Sequence variants of a nanobody against pyrroline-5-carboxylate reductase

The target was pyrroline-5-carboxylate reductase from Pseudomonadota.

Target sequence: MTLGFIGTGTIAEAIIDGLAGTAHPVSAILVSPRNADIAARLAERHAHVRIADGNQAVIDGADTVFLAVRPQIAAEVLGALRFRAGQQVVSLIAATSAETLRGWVGPDVTLTQAIPLPFVAQQQGVTAVFPPTPQVMALFDALGTAVPISTQAEYELAGVGSALMGTFFGLLETASGWLAGQGMAPEAARSYVESLVGSVTDVARRHPDRELSVLRADHSTAGGINEQLHAQFTAQGGSTALAHAMQSVLARISGQGTSPER

Starting nanobody, numbered sequentially along the chain: EVQLVESGGGLVQPGGSLRLSCAASGFTVSNFIMAWYRQAPGKGRELVAGITPKGTAYYADSVKGRFTISRDNAKNTLYLQMNSLRPEDTAVYYCAANSDIYNFMIENLHWGQGTLVTVSS

The two are predicted to dock like this:
């Protein structure tokens, strides 16, 4: 089976690199010639990756086509292409409705939407898949954790969840920067915070049956500094600020804010 | 050779429960993409539930919360527990399998013979 990518950006690169590290690698991959630097690197790195002559050649040669272009150019790029009846199409395009996508790719394709993150490159991704189909679920589950999404409302919430990536990097920056500002060596401060957060998430994943509030309490002592720091963060509005930011992103995704055209 | 044999279908009243089984031979169920499809009279086959080789379960929206897919690796058997059944769940239910997670097309699936589920008062 042959996979095709329309748009050879960083997320397409991450998926292709991630698949090469799985126990069940794909037999062939066709990539569009743009971005040329990424396409060239992928073809050099992977013997089963080929650069197609153009976007229509990707479609013509693939059983499953990933749409990985930016939303701003999607209408122009996809409107010029012809998809086959029964062809599997997986859209990775942000902030674009299934109805809009269907208008570009036609009524007779099998259309799935997914929200992969760069961590798929190391098989550590978390990817919402809407609707969940056997091939797409199996593919992204091999690249980490595939999250089945059965409704439009859930898919929009998964989009909000994907936006947390930048905020968590920001929290790492704030915490390590504070430690460094207090006199810790910058590389030690960063390594300490990164390792700590990694251990916390590992604990949570090993105990899926325990509420997160219970895990927090289990890793604190009454009157201790873990409890104090969390209580101060919450009292200062940290938790509320996060929820408000997430709500604002939801409003944008659901069409109550800025147009997805841009 | 790959074989899939469904059982457990029958007549049930609305709100009732059934458990479908798919006995597999010629392969190990945990190494394959496994799914349940159904076909109502006059309609095409539709996905009901699936389970990845890694063990991640997923469901069609119409059955989510009511149906549970599972497998028993020791018995090499796939299950579909169907609760709170509705008349619209009436269909022939098929077990399907494929070892190639990147080549999951209808013509490449191994299919069982199907088992009829009828939900009526």
């Amino acid at each position: 089976m042959t996979l095709g990518f329309i748009g050879t950006g960083t997320i397409a690169e991450a998926i292709i690199d991630g698949l090469a590290g799985t126990a069940h690698p794909v037999s062939a991959i066709l990539v569009s010639p743009r971005n040329a630097d990424i396409a060239a690197r992928l073809a050099e790195r992977h013997a089963h990756v080929r650069i197609a002559d153009g976007n229509q050649a990707v479609i013509d040669g693939a059983d499953t086509v990933f749409l990985a272009v930016r939303p701003q150019i999607a209408a122009e790029v996809l409107g010029a292409l012809r998809f086959r009846a029964g062809q599997q199409v997986v859209s990775l395009i942000a902030a674009t409705s299934a109805e809009t996508l269907r208008g570009w790719v036609g009524p007779d394709v099998t259309l799935t939407q997914a929200i992969p993150l760069p961590f798929v490159a190391q098989q550590q991704g978390v990817t919402a898949v809407f609707p969940p189909t056997p091939q797409v679920m199996a593919l992204f589950d091999a690249l980490g954790t595939a999250v089945p999404i059965s409704t439009q409302a859930e898919y929009e919430l998964a989009g909000v969840g994907s936006a947390l990536m930048g905020t968590f990097f920001g929290l790492l920056e704030t915490a390590s920067g504070w430690l460094a500002g207090q006199g810790m060596a910058p590389e030690a401060a960063r390594s300490y915070v990164e390792s700590l957060v990694g251990s916390v998430t590992d604990v949570a994943r090993r105990h899926p049956d325990r509420e997160l509030s219970v895990l927090r309490a289990d890793h604190s002592t009454a009157g201790g500094i873990n409890e104090q720091l969390h209580a101060q963060f919450t009292a200062q509005g940290g938790s509320t600020a996060l929820a408000h930011a997430m709500q604002s992103v939801l409003a944008r995704i659901s069409g109550q804010g800025t147009s997805p055209e841009r | 050779e790959v074989q899939l044999v469904e059982s457990g279908g029958g007549l049930v009243q609305p709100g009732g429960s059934l458990r479908l089984s798919c006995a597999a031979s010629g392969f190990t169920v945990s190494n394959f993409i496994m799914a349940w499809y159904r076909q109502a009279p006059g309609k095409g086959r539709e996905l009901v539930a699936g389970i990845t080789p890694k063990g991640t379960a997923y469901y069609a929206d119409s059955v989510k919360g009511r149906f549970t897919i599972s497998r028993d690796n020791a018995k090499n058997t796939l299950y579909l527990q169907m609760n709170s059944l509705r008349p619209e769940d009436t269909a022939v239910y098929y077990c399907a399998a494929n070892s190639d997670i990147y080549n999951f097309m209808i013509e490449n699936l191994h299919w069982g013979q199907g088992t009829l589920v009828t939900v009526s008062s």

All structures and changes in binding described here were predicted, not measured.

Mutant 1. The starting nanobody, the first parent sequence, received A57I, Y58M and L109F. In CDR2, Ala57 grazed target Pro148, and Tyr58 lay against target Pro132, Thr133, Pro134, Met137 and Pro148; Leu109 in CDR3 had no stable contact. Predicted binding was far stronger, and this mutant became the parent sequence. Ile57 still only grazed the target, Met58 kept target Pro132, Pro134 and Met137, and Phe109 reached target Gln135. The added packing may have helped, but no edit could be credited alone.

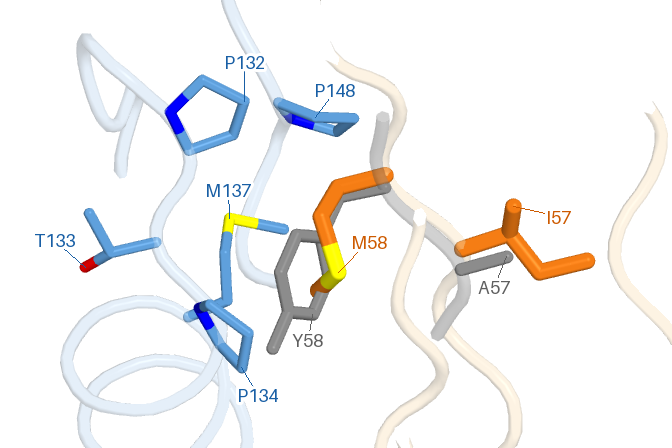
Y58M and A57I, with old side chains gray, new ones orange, and target residues, including Pro134, Met137 and Pro148, blue. In every panel, a dashed line is a polar contact in that particular model; the text follows the consensus of the predictions, so the two can differ.

Mutant 2. M58N and Y102F replaced that methionine and a CDR3 tyrosine touching target Leu3, Leu19 and His24 through Ser27. Affinity was estimated to be far below that of the parent sequence, which was kept. No reliable complex emerged. Short, polar asparagine probably suited the target's proline and methionine patch poorly.

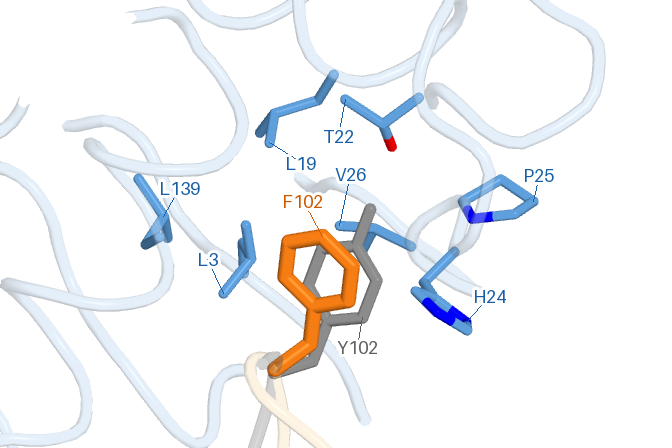
Y102F near target Leu3, Leu19 and Val26.

Mutant 3. Y102F, at the same site, was paired with F109W, which replaced the ring resting on target Gln135. The modelled grip was tighter than before, and both edits were carried forward. Phe102 kept the tyrosine's partners except target His24, while Trp109 covered target Pro134 as well as Gln135. The indole's broader face plausibly contributed.

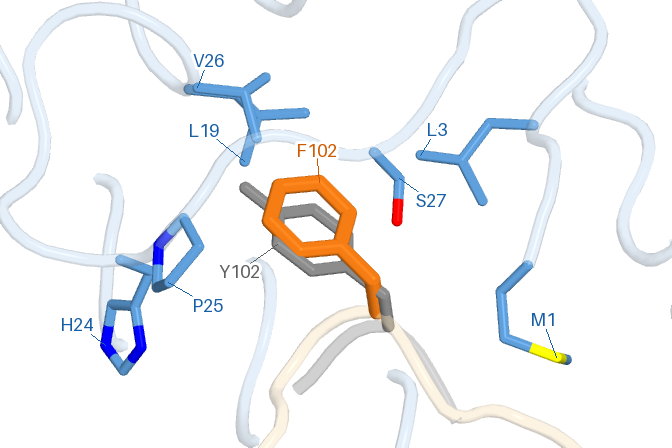
Y102F beside target Leu3, Leu19 and Pro25.

Mutant 4. M58D, Y59I and F104Y altered Met58 on the proline patch, Tyr59 at the edge of target Pro132 and Ser150, and Phe104 among target Thr64, Gln88, Gln135, Val136 and Leu139. Against the parent sequence, they sharply lowered predicted affinity and were dropped. The nanobody could not be placed with confidence. A charge at 58 or a hydroxyl at 104 may have been costly to bury.

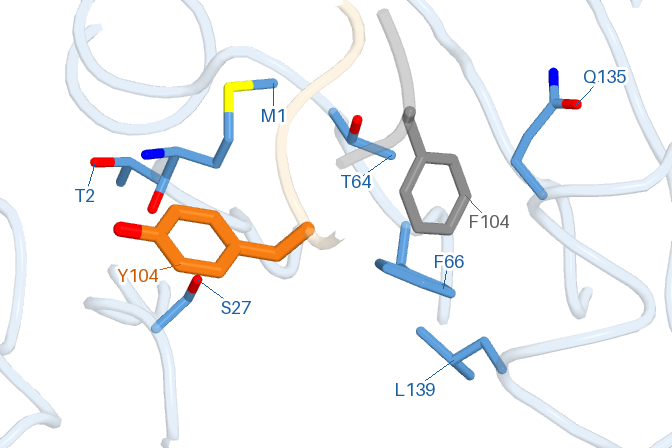
F104Y, overlaid on the parent's pose, near target Thr64, Phe66 and Leu139.

Mutant 5. F102Y restored a hydroxyl to the ring beside target Leu3 and Leu19, and M105N replaced a methionine touching target Met1. Binding was predicted to be better, making this the parent sequence. Tyr102 contacted target Leu3, Leu19 and Val26, while Asn105 merely brushed target Met1. Elsewhere, binder Thr56 gained packing against target Asp141, and binder Phe104 against target Val90, so the benefit may have been indirect.

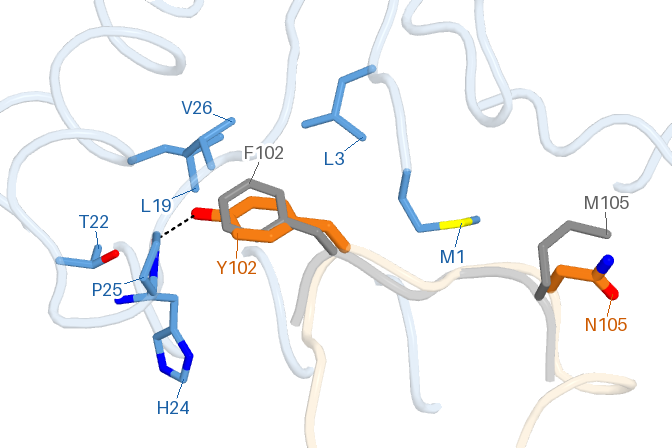
F102Y and M105N with target Met1, Leu3, Leu19 and Val26.

Mutant 6. I33W, D100F and Y102G changed CDR1's Ile33 on target Pro134 and Ala138, Asp100 near target Met1, and Tyr102 on the target leucines. Computed binding was much weaker than for the parent sequence, which stood. No dependable structure resulted. Glycine offered no side chain for packing, and either added ring might have crowded the interface.

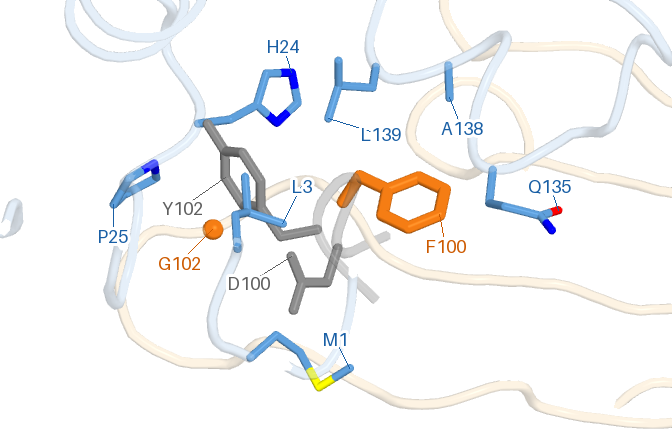
Y102G and D100F, overlaid on the parent's pose, near target Met1, Leu3 and His24.

Mutant 7. I57T, M58F and W109F replaced Ile57 beside target Pro148, Met58 on the proline patch, and Trp109 on target Pro134 and Gln135. Estimated affinity fell far below the parent's, and the edits were discarded. Thr57 remained peripheral, Phe58 added target Thr133 and Pro148, and Phe109 lost target Pro134. Binder Thr56 also lost its packing against target Asp141. Wider coverage at 58 apparently did not make up for the other changes.

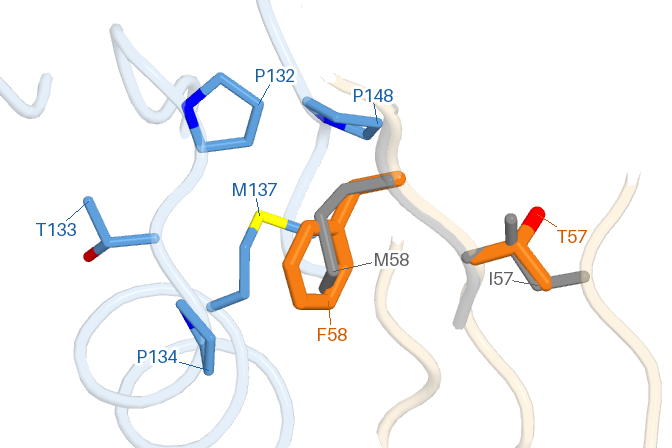
M58F and I57T against target Pro132, Pro134, Met137 and Pro148.

Mutant 8. M58F and W109F, both at contacts with target Pro134, were combined with F104K. Phe104 had occupied a pocket of target Thr64, Phe66, Gln88, Val90, Gln135, Val136 and Leu139. The predicted grip was far looser, and the parent sequence remained. No binding mode was convincing, possibly because lysine brought a charge to a largely nonpolar site.

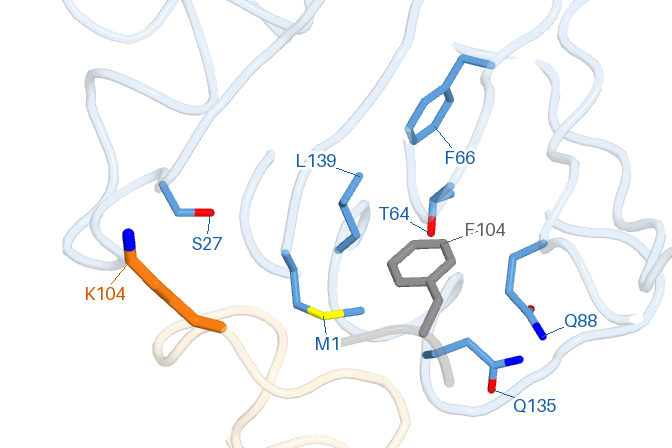
F104K, overlaid on the parent's pose, among target Thr64, Phe66 and Gln88.

Mutant 9. M58F, on the proline patch, accompanied N98H and I106P. Asn98 had no lasting contact, and Ile106 skimmed target Gln135. Relative to the parent sequence, the edits greatly lowered computed affinity and were not kept. Phe58 spread as before, neither His98 nor Pro106 engaged the target, and the packing gained in mutant 5 disappeared. Proline, which restricts the backbone, may also have distorted CDR3.

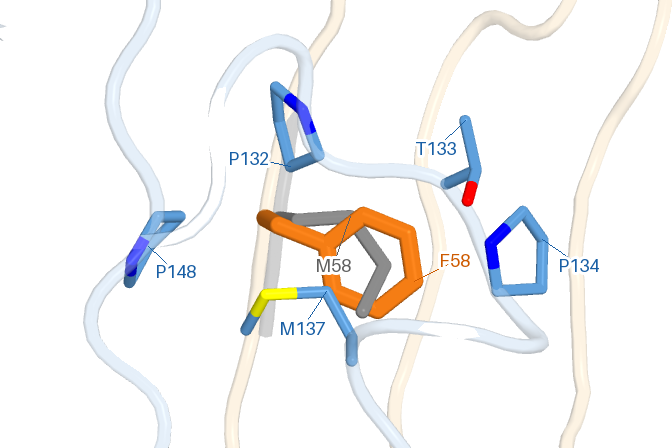
M58F beside target Pro132, Thr133, Pro134 and Met137.

Mutant 10. M58F and Y102F changed the residues on the target's proline and leucine patches, respectively. Binding was expected to be poorer, so the parent sequence stayed. Both rings touched more of the target, but binder Thr56, Asn103 and Phe104 lost packing against target Asp141, Met1 and Val90, respectively. Local gains seemed to come at the expense of fit elsewhere.

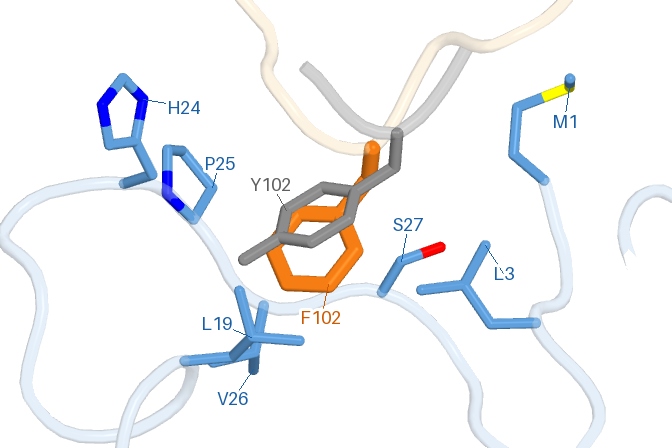
Y102F among target Leu3, Leu19, Pro25 and Ser27.

Mutant 11. I57A and I106E replaced isoleucines lightly touching target Pro148 and Gln135, while Y102F altered the ring on the leucine patch. Modelled binding was far weaker than for the parent sequence, which was retained. Ala57 still grazed the target, and Glu106 found no steady partner. Binder Asn98 and the backbone of Asp100 and Ile101 formed hydrogen bonds to target Gln135, but the packing losses of mutant 10 recurred and perhaps outweighed them.

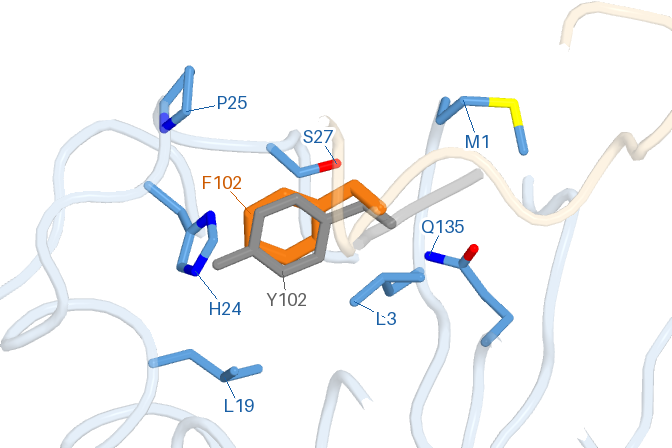
Y102F with target Leu3, Leu19, Pro25 and Gln135.

Mutant 12. Y102W enlarged the ring on the leucine patch, and F104H replaced the one beside target Phe66 and Val90. Affinity was estimated to be much lower, and neither edit was kept. The complex was too uncertain to assign contacts. Smaller, more polar histidine probably filled the pocket poorly, though tryptophan's bulk could also have mattered.

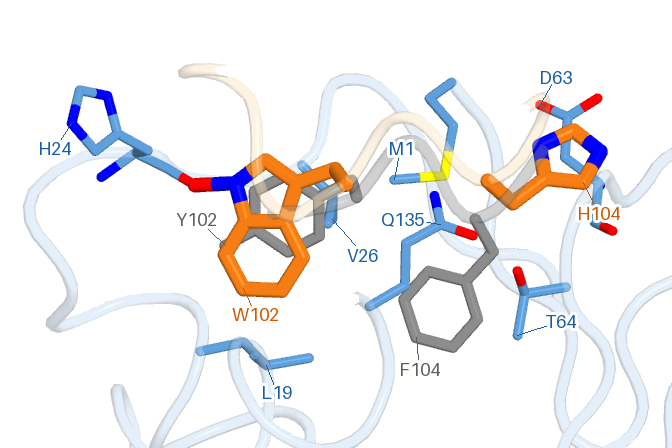
Y102W and F104H near target Leu19, Val26, Thr64 and Gln135.

Mutant 13. Y102F, on the leucine patch, was joined by N103S, which shortened a side chain resting on target Met1. The computed grip was much looser, leaving the parent sequence in place. Phe102 added target Pro25 and Ser27, Ser103 only brushed target Met1 and Gln135, and binder Phe104 lost target Val90. Asn103 may have helped position the neighbouring rings, although its role was not isolated.

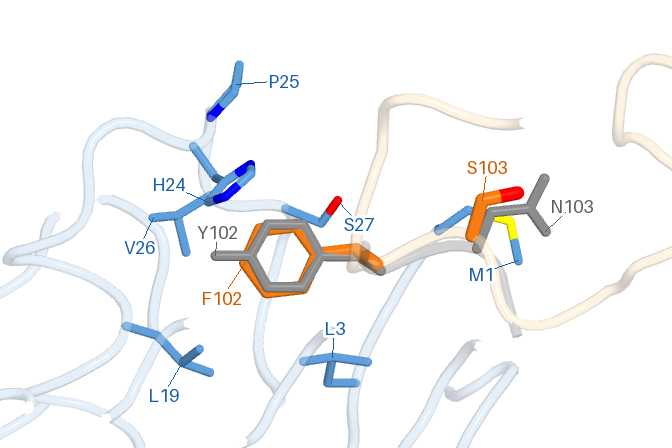
Y102F and N103S beside target Met1, Leu3 and Pro25.

Mutant 14. M58F and Y102N again changed the residues on the proline and leucine patches. With the parent sequence as baseline, they steeply lowered predicted affinity and were set aside. Phe58 made its usual contacts, but Asn102 left target Leu3 and Leu19 and only skimmed the nearby surface. Mutant 10 differed solely in having Phe102 and suffered less, suggesting that this patch favored a ring over a small amide.

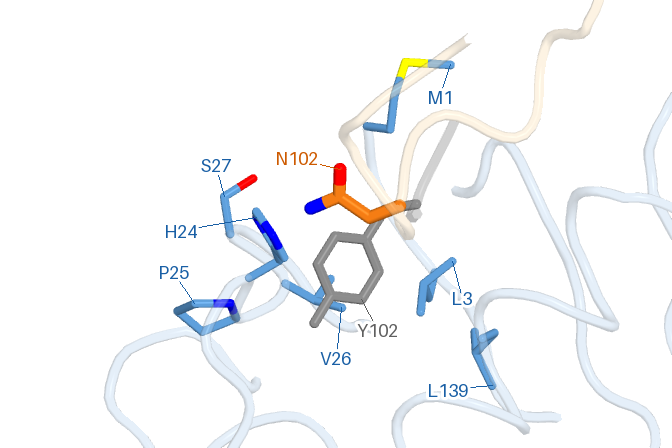
Y102N near target Leu3, Pro25, Val26 and Ser27.

Mutant 15. N103P and N105D replaced asparagines that touched target Met1, the first closely and the second lightly. Binding was predicted to be far poorer, and the parent sequence was unchanged. No trustworthy complex was available to explain why, though proline could have strained the loop.

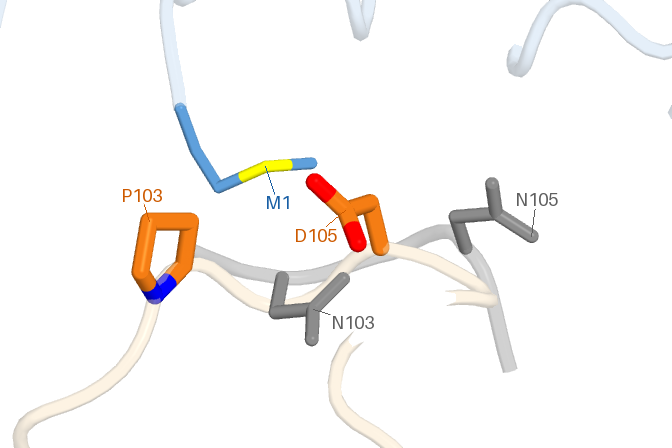
N103P and N105D, overlaid on the parent's pose, beside target Met1.

Mutant 16. Y59F altered the tyrosine bordering target Pro132 and Ser150, and F104I replaced the ring in the pocket. Computed binding was far weaker than for the parent sequence, and both edits were dropped. Phe59 kept the same light contacts, whereas Ile104 packed only against target Asp63 and Gln88. Withdrawal from the pocket's nonpolar lining was the likelier cause.

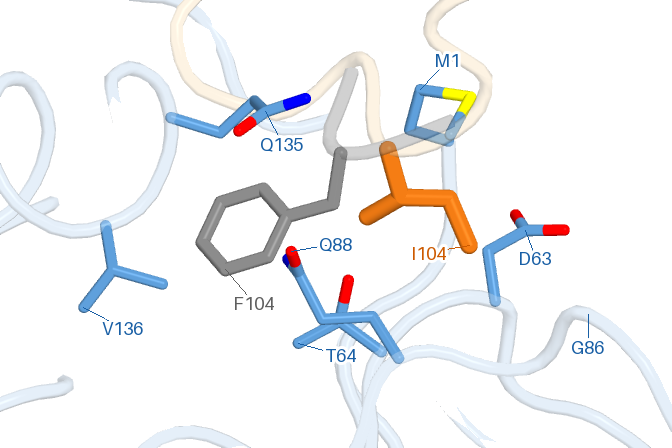
F104I with target Asp63, Thr64, Gln88 and Val136.

The best design was mutant 5, which carried A57I, Y58M, M105N and L109W relative to the starting nanobody and was predicted to bind far better.

Final sequence: EVQLVESGGGLVQPGGSLRLSCAASGFTVSNFIMAWYRQAPGKGRELVAGITPKGTIMYADSVKGRFTISRDNAKNTLYLQMNSLRPEDTAVYYCAANSDIYNFNIENWHWGQGTLVTVSS

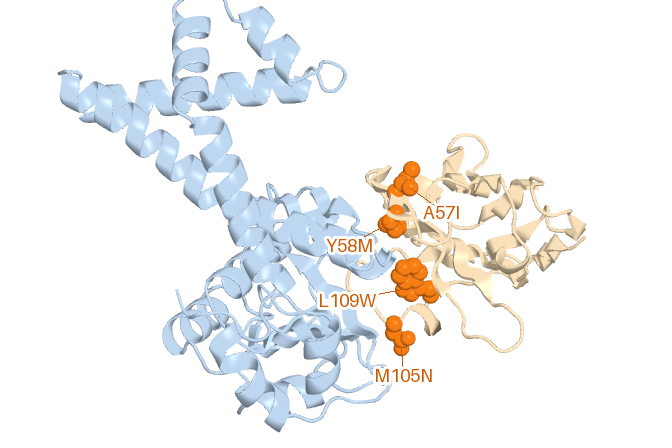
The final complex, with the target pale blue, the nanobody pale orange, and side chains differing from the start as orange spheres.

The predictions favored a binder with Phe104 in the pocket around target Phe66, Val90, Val136 and Leu139, and Tyr102 on target Leu3, Leu19 and Val26, where phenylalanine also appeared workable. They favored flexible, nonpolar Met58 and broad Trp109 around target Pro134, supported by binder Ile33, Ala35 and Leu47. Binder Asn103 rested on target Met1. Polar binder residues, never varied, completed the interface: Thr52, Lys54 and Thr56 hydrogen-bonded to target Asp141, and Lys64 to target Ser150.

The predictions disfavored mutants that replaced Phe104, removed the ring at 102, put phenylalanine or a short polar residue at 58, or introduced proline at 103 or 106. Because edits came in combination, these preferences remained inferences, and a side chain that touched more of the target did not reliably improve predicted binding.